The target is a DUF1653 domain-containing protein from Candidatus Kaiserbacteria.

Target sequence: MIETLRENPKEVFKKGDLVKFKEGIDLTAFGSEFQAATAYRVLHFEHHDDEGGDAVWIGPNDMSPQDVEDFQPELAVELRQEKYKRVFPVATAHLRKVLN

Starting minibinder: MSKKALKFIEKQLDRQKDPVSFILKAGGKEKEKAEKILKEIDKLLEDPDPRKNIKRIMTLISRLMYVYQEAKKRQ

A model of the two together, with the target as the first chain:
Amino acid sequence: MIETLRENPKEVFKKGDLVKFKEGIDLTAFGSEFQAATAYRVLHFEHHDDEGGDAVWIGPNDMSPQDVEDFQPELAVELRQEKYKRVFPVATAHLRKVLN
Amino acid sequence: MSKKALKFIEKQLDRQKDPVSFILKAGGKEKEKAEKILKEIDKLLEDPDPRKNIKRIMTLISRLMYVYQEAKKRQ
Repeated sequence: MIETLRENPKEVFKKGDLVKFKEGIDLTAFGSEFQAATAYRVLHFEHHDDEGGDAVWIGPNDMSPQDVEDFQPELAVELRQEKYKRVFPVATAHLRKVLN
Repeated sequence: MSKKALKFIEKQLDRQKDPVSFILKAGGKEKEKAEKILKEIDKLLEDPDPRKNIKRIMTLISRLMYVYQEAKKRQ
């Protein structure tokens, strides 16, 4: 197993994981579309070295497995199909994995 | 297609309007970080073909969301 260099990570996030926002996160910045009790699907992981740290693109947890597998940030933003309207990048520091 | 993506970006930036105002009023390091982020977003939007920068702009919007939470913690 090869581990990439990470700055201060507590959890490893990968495509297909389920996540929720951590307690205490003010969701005003994310609009009314995001809820603390709702689980979201990780679609893409981005490593970043700056203070904000890594980010993940998240979306509705009812996306088909094929749509999750095929997700690419550049194409999703360019196409803006219905299935990508609720996809946003979020700092991993604000998320926790939902353990099944 | 690219018009849809740019319109989506503008909608996301408008959504951040109040959080950004809070950060700027809070001052300090968070204000400095937000100003740098906003400056970079403006620069990327001025590119003759901003479509190639759309992923980067979305990531910077996510950074504004991160800075907002940090500013909230210090208030």

All structures and binding outcomes here are computer predictions, not measurements.

## Design 1

In the binder, Phe8 touches target Arg80, Ser62 hydrogen-bonds to the backbone of target Pro89, and Lys72 forms a salt bridge with target Asp26. What does Phe8→Tyr + Ser62→Tyr + Lys72→Leu do?

Result: The combination is predicted to weaken binding, so the start remains the running best. Tyr62 reaches target His48, Gly53, Ala55 and Ala91, but Leu72 cannot pair with Asp26. The lost charge pair or added bulk may be responsible.

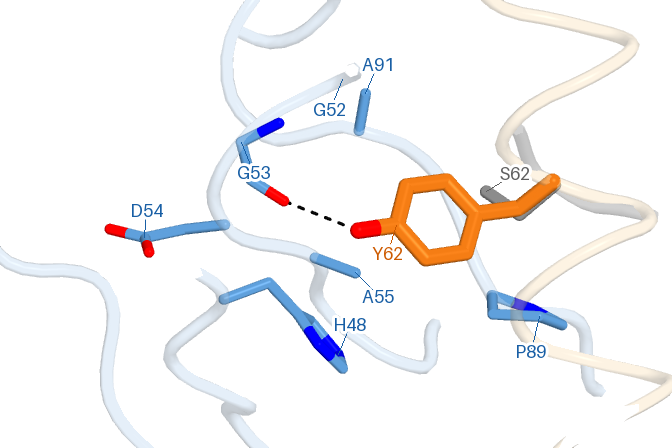
Ser62→Tyr near target His48, Gly53 and Pro89, with the old side chain gray, the new one orange and target residues blue. Each close-up shows one of several predicted models, with close polar atoms joined by dashes; the description keeps to bonds found in a majority of the models.

## Design 2

Binder Arg63 lies against target His48 and pairs with Asp50. How does Arg63→Tyr fare?

Result: It is predicted to strengthen binding and becomes the running best. Tyr63 rests on target Gly52 and hydrogen-bonds to the Gly53 backbone. Glycines leave the backbone exposed, which probably suits a flat ring with a hydroxyl.

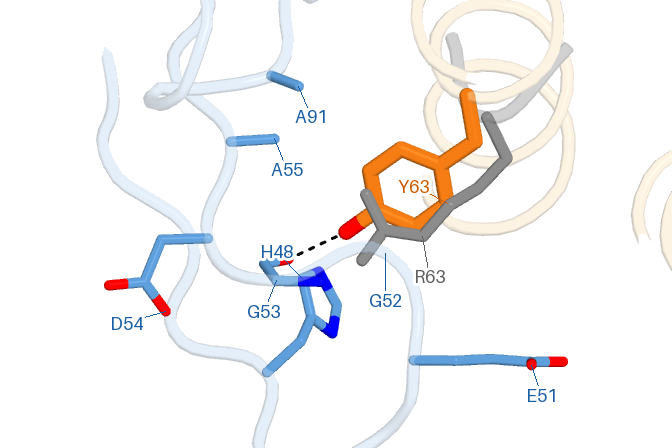
Arg63→Tyr beside target His48, Gly52 and Gly53.

## Design 3

Phe8, in the binder's first helix, now touches target Val77, Arg80 and Phe88. What about Phe8→Tyr alone?

Result: The mutation is predicted to be tolerated, without gain, and is not kept. Tyr8 has the same neighbors, and its hydroxyl apparently adds little.

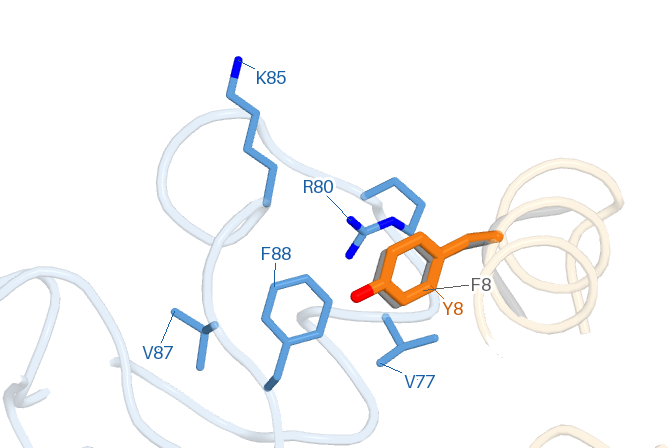
Phe8→Tyr among target Val77, Arg80 and Phe88.

## Design 4

Binder Arg15 pairs with target Glu33, Arg51 touches target Glu78, and Lys72 pairs with target Asp26. What follows from Arg15→Trp + Arg51→Tyr + Lys72→Glu?

Result: The calculation strongly disfavors this design, which is dropped. It cannot be placed reliably on the target, so its contacts are unknown. Removing positive charges that face acidic residues, and putting glutamate near Asp26, plausibly spoils the electrostatic match.

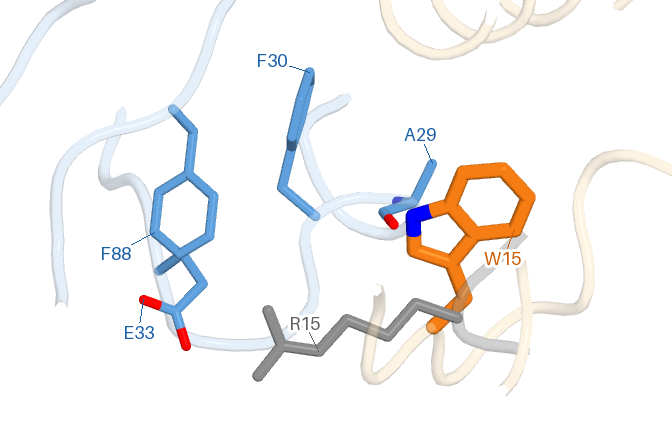
Arg15→Trp, laid onto the earlier design's pose, near target Phe30 and Glu33.

## Design 5

Binder Phe8 touches target Val77, Arg80 and Phe88, while Met65, in the third helix, meets target Leu27 and Phe30. How does Phe8→Tyr + Met65→Ile compare?

Result: This design is predicted to bind better and becomes the running best. Tyr8 gives up target Phe88, while Ile65 contacts Ala29, Phe30 and Phe88. Since Phe8→Tyr alone is neutral, isoleucine is the likelier contributor, its branched shape perhaps fitting this hydrophobic patch more snugly.

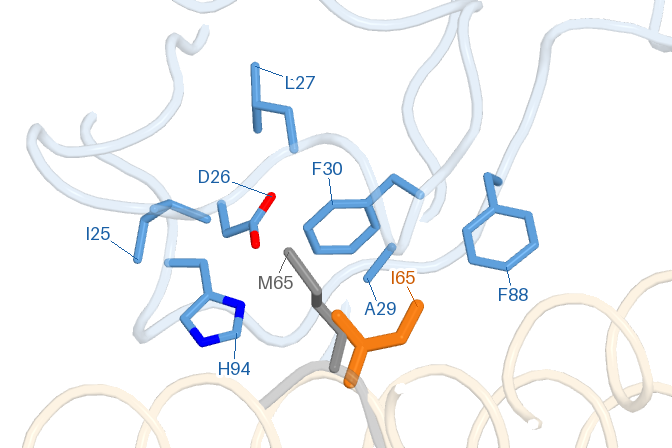
Met65→Ile near target Leu27, Ala29, Phe30 and Phe88.

## Design 6

Binder Lys55 runs along target Glu46, Trp57 and Pro73 and pairs with Glu74. What is the effect of Lys55→Ser?

Result: It is predicted to be damaging and is not kept. Ser55 hydrogen-bonds to target Glu46 and Trp57, which apparently cannot make up for lysine's reach and charge.

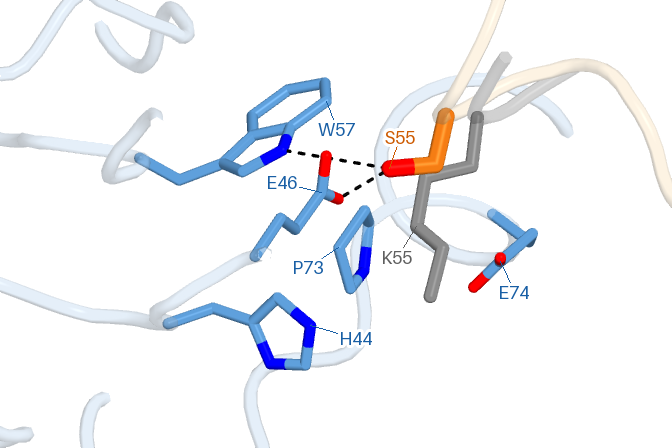
Lys55→Ser among target Glu46, Trp57, Pro73 and Glu74.

## Design 7

Binder Ser62 now touches target Pro89 without a hydrogen bond. What happens with Ser62→Ala?

Result: Predicted binding is essentially unchanged, and the running best stands. Ala62 keeps the Pro89 contact, suggesting the hydroxyl is dispensable.

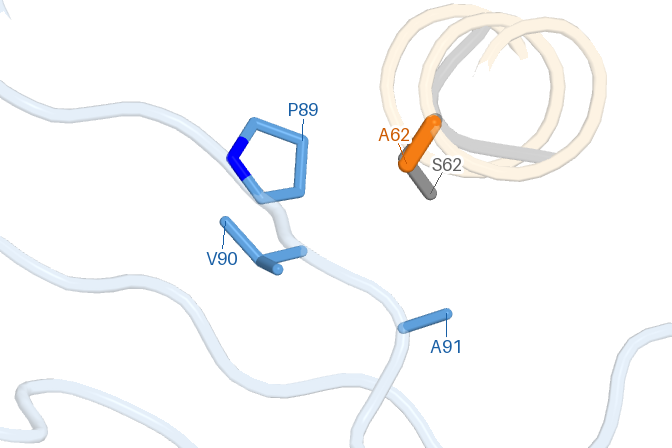
Ser62→Ala beside target Pro89, Val90 and Ala91.

## Design 8

Binder Arg51 pairs with target Glu78, Lys55 pairs with target Glu74, and Ile65 contacts target Ala29, Phe30 and Phe88. How does Arg51→Leu + Lys55→Ala + Ile65→Gln fare?

Result: It is predicted to bind far worse and is discarded. Leu51 has no stable partner, Ala55 retains only target Trp57, and polar Gln65 loses Phe88. Lost charge pairing and poorer hydrophobic packing could both contribute.

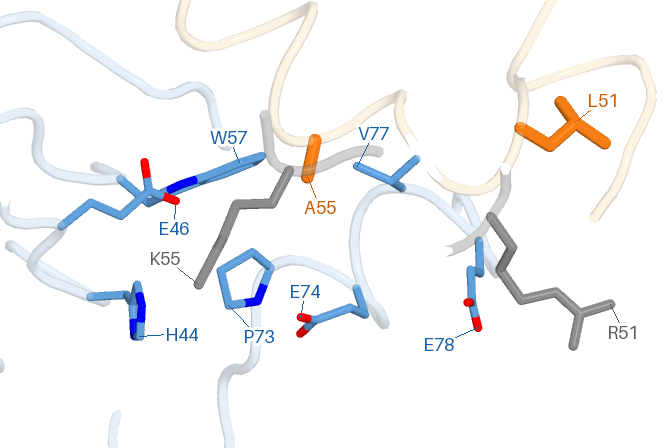
Lys55→Ala + Arg51→Leu near target Trp57, Glu74 and Glu78.

## Design 9

Binder Ala5 touches target Val77 and Glu78, Lys55 pairs with target Glu74, and Tyr63 bonds to the backbone of target Gly53. What does Ala5→Phe + Lys55→Arg + Tyr63→Leu do?

Result: The calculation disfavors it, leaving the running best in place. Arg55 pairs with both target Glu46 and Glu74, but Phe5 loses Val77 and Leu63 loses the Gly53 bond. Binder Ser2 also loses its hydrogen bonds to target Glu78. These losses may outweigh the added salt bridge.

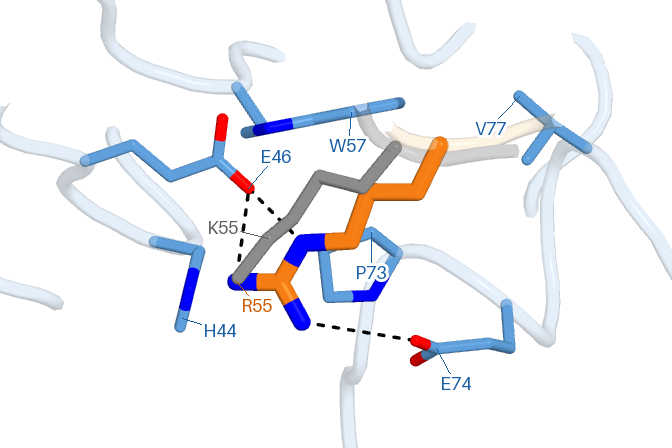
Lys55→Arg near target His44, Glu46 and Glu74.

## Design 10

Binder Tyr66 covers target Ala91, Ala93 and His94. What follows from Tyr66→Ala?

Result: The mutation is predicted to be tolerated, but brings no gain and is not kept. Ala66 only grazes target Ala91 and His94, so the ring seems to contribute little overall.

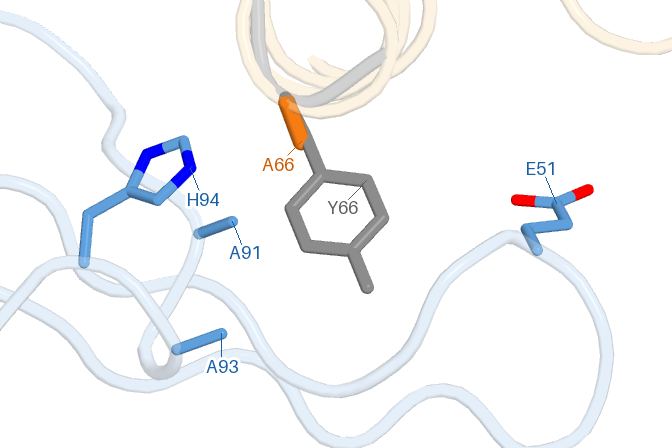
Tyr66→Ala opposite target Ala91, Ala93 and His94.

## Design 11

Binder Arg51 pairs with target Glu78, Ser62 touches target Pro89, and Tyr66 covers target Ala91, Ala93 and His94. How does Arg51→Gly + Ser62→Ala + Tyr66→Ala compare?

Result: The trio is predicted to be advantageous and becomes the running best. Gly51 makes no lasting contact, Ala62 adds target Val90, and Ala66 scarcely reaches the target. Each alanine is neutral alone, so the gain may come from Gly51 or from the combination. The contacts do not explain it.

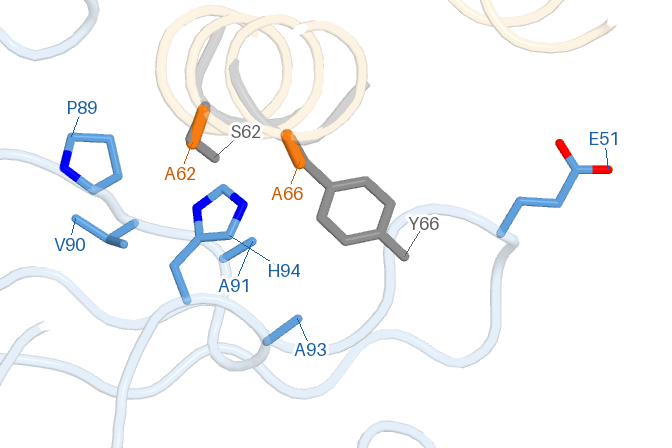
Tyr66→Ala + Ser62→Ala near target Pro89, Val90, Ala91 and His94.

## Design 12

In the binder's second helix, Lys36 pairs with target Glu51 and Asp42 has no stable partner. Binder Lys55 now hydrogen-bonds to target His44 and touches Glu46, Pro73 and Glu74. What about Lys36→Arg + Asp42→Asn + Lys55→Ser?

Result: This set is predicted to weaken binding sharply and is dropped. Neither Arg36 nor Asn42 holds a target contact, and Ser55 only brushes target Trp57 and Pro73. Losing either lysine could matter.

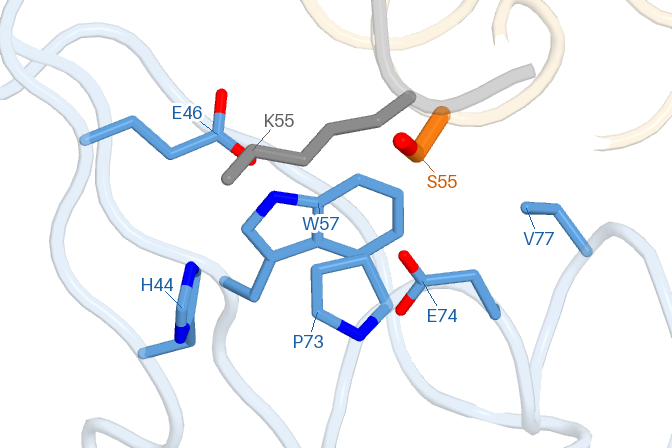
Lys55→Ser near target His44, Trp57 and Pro73.

## Design 13

Binder Lys55 spans target His44, Glu46, Pro73 and Glu74. What does Lys55→Ser do alone in this running best?

Result: It is predicted to be highly damaging and is not kept. Ser55 touches only target Trp57, and binder Ser2 and Ala5 lose their holds on target Glu78 and Val77. This mutation could by itself account for Design 12, and the lysine may help seat the wider interface.

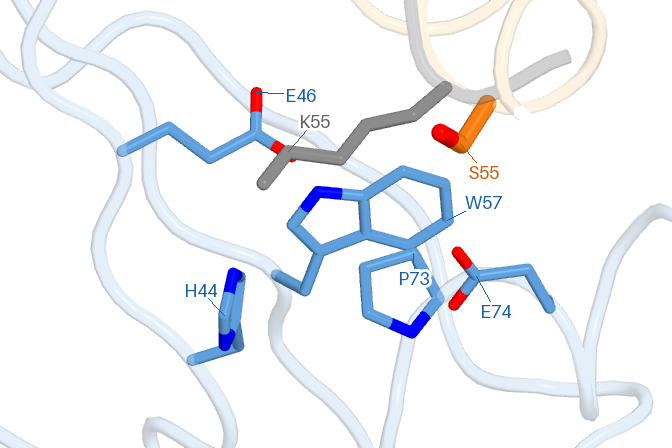
Lys55→Ser among target His44, Glu46, Trp57 and Glu74.

## Design 14

Binder Gln16 hydrogen-bonds to the backbone of target Ala29, and Lys55 bonds to target His44 beside Glu46 and Glu74. How does Gln16→Phe + Lys55→Arg fare?

Result: The pair is predicted to bind much worse, and the running best stands. Phe16 contacts target Ala29, Phe30 and Phe88, and Arg55 pairs with both glutamates. However, binder Ser2 and Lys4 lose contacts with target Glu78 and Arg80. Either bulkier side chain might shift the binder at this edge.

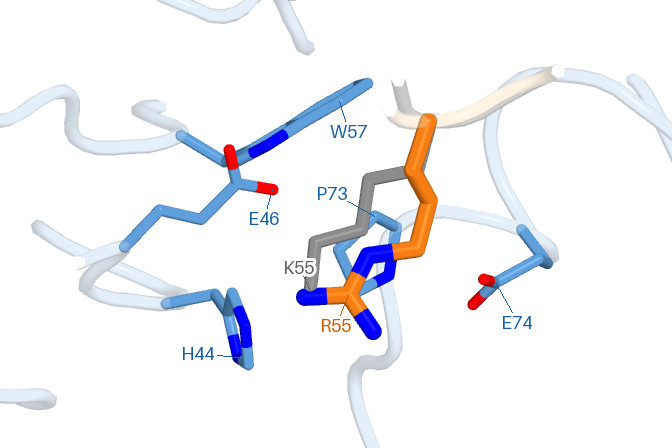
Lys55→Arg beside target His44, Glu46 and Glu74.

## Design 15

Binder Arg15 hydrogen-bonds to the backbone of target Phe30, Arg56 grazes target His48, and Glu70 has no stable partner. What is the effect of Arg15→Phe + Arg56→Thr + Glu70→Tyr?

Result: It is strongly disfavored by the calculation and is discarded. Phe15 only skims target Ala29 and Gly31, while Thr56 and Tyr70 make no lasting contact. Binder Ser2 and Lys4 again lose their holds. The missing Phe30 bond and reduced positive charge are plausible causes.

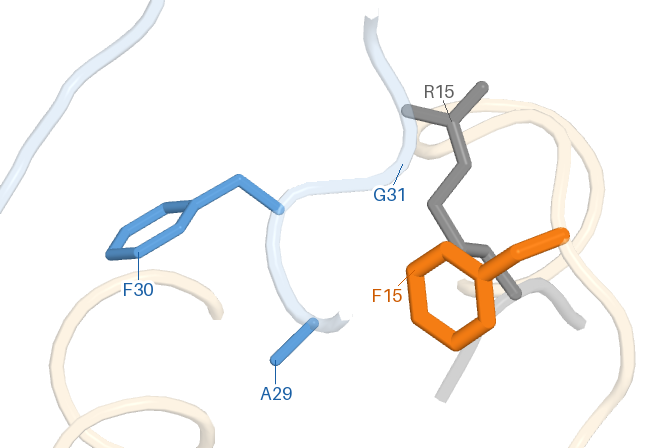
Arg15→Phe near target Ala29, Phe30 and Gly31.

## Design 16

Binder Gln16 bonds to the backbone of target Ala29, Lys43 has no stable partner, and Ala66 grazes target Ala91 and His94. What follows from Gln16→Leu + Lys43→Arg + Ala66→Lys?

Result: The combination is predicted to strengthen binding and becomes the running best. Leu16 just brushes target Ala29, and Arg43 remains unengaged. Lys66 lies along target Ala91 and His94 and hydrogen-bonds to the Gly52 backbone. Its reach toward that acidic loop is a plausible source of the gain, though it is not tested alone.

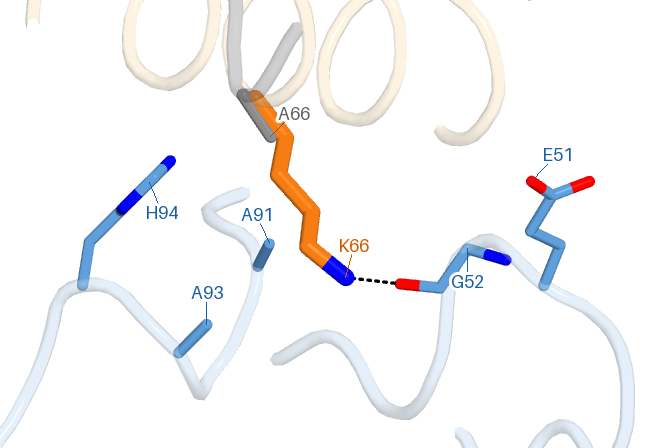
Ala66→Lys near target Gly52, Ala91 and His94.

## What the target wants

Design 16 is the overall best and is predicted to bind far better than the start.

Final sequence: MSKKALKYIEKQLDRLKDPVSFILKAGGKEKEKAEKILKEIDRLLEDPDPGKNIKRIMTLIAYLIKVYQEAKKRQ

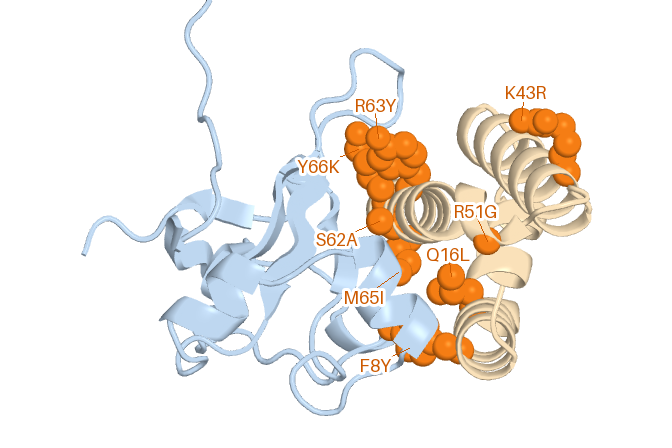
The final complex, with the target pale blue, the binder pale orange and side chains that differ from the start as orange spheres.

The predictions favor a hydrophobic center on the binder's third helix: Met58 against target Trp57, Phe88 and Pro89, a small residue at 62 over Pro89, and Ile65 against Ala29, Phe30 and Phe88. Binder Ala5, Ile54 and an aromatic ring at 8 cover target Val77.

Around this center, they favor long, positive side chains and hydrogen bonds to exposed backbone. The clearest single-mutation evidence supports binder Lys55, near target His44, Glu46 and Glu74, and binder Tyr63, at target Gly52 and Gly53. Support for binder Arg15 near target Phe30, Lys66 near Gly52 and Lys72 at Asp26 comes only from combined mutations.

The main thing to avoid is shortening Lys55. Designs with arginine there, an aromatic at 15 or no positive charge at 72 are also disfavored, though always alongside other mutations. Extra salt bridges do not guarantee better predicted binding, and those of binder Arg51 and Arg63 appear expendable.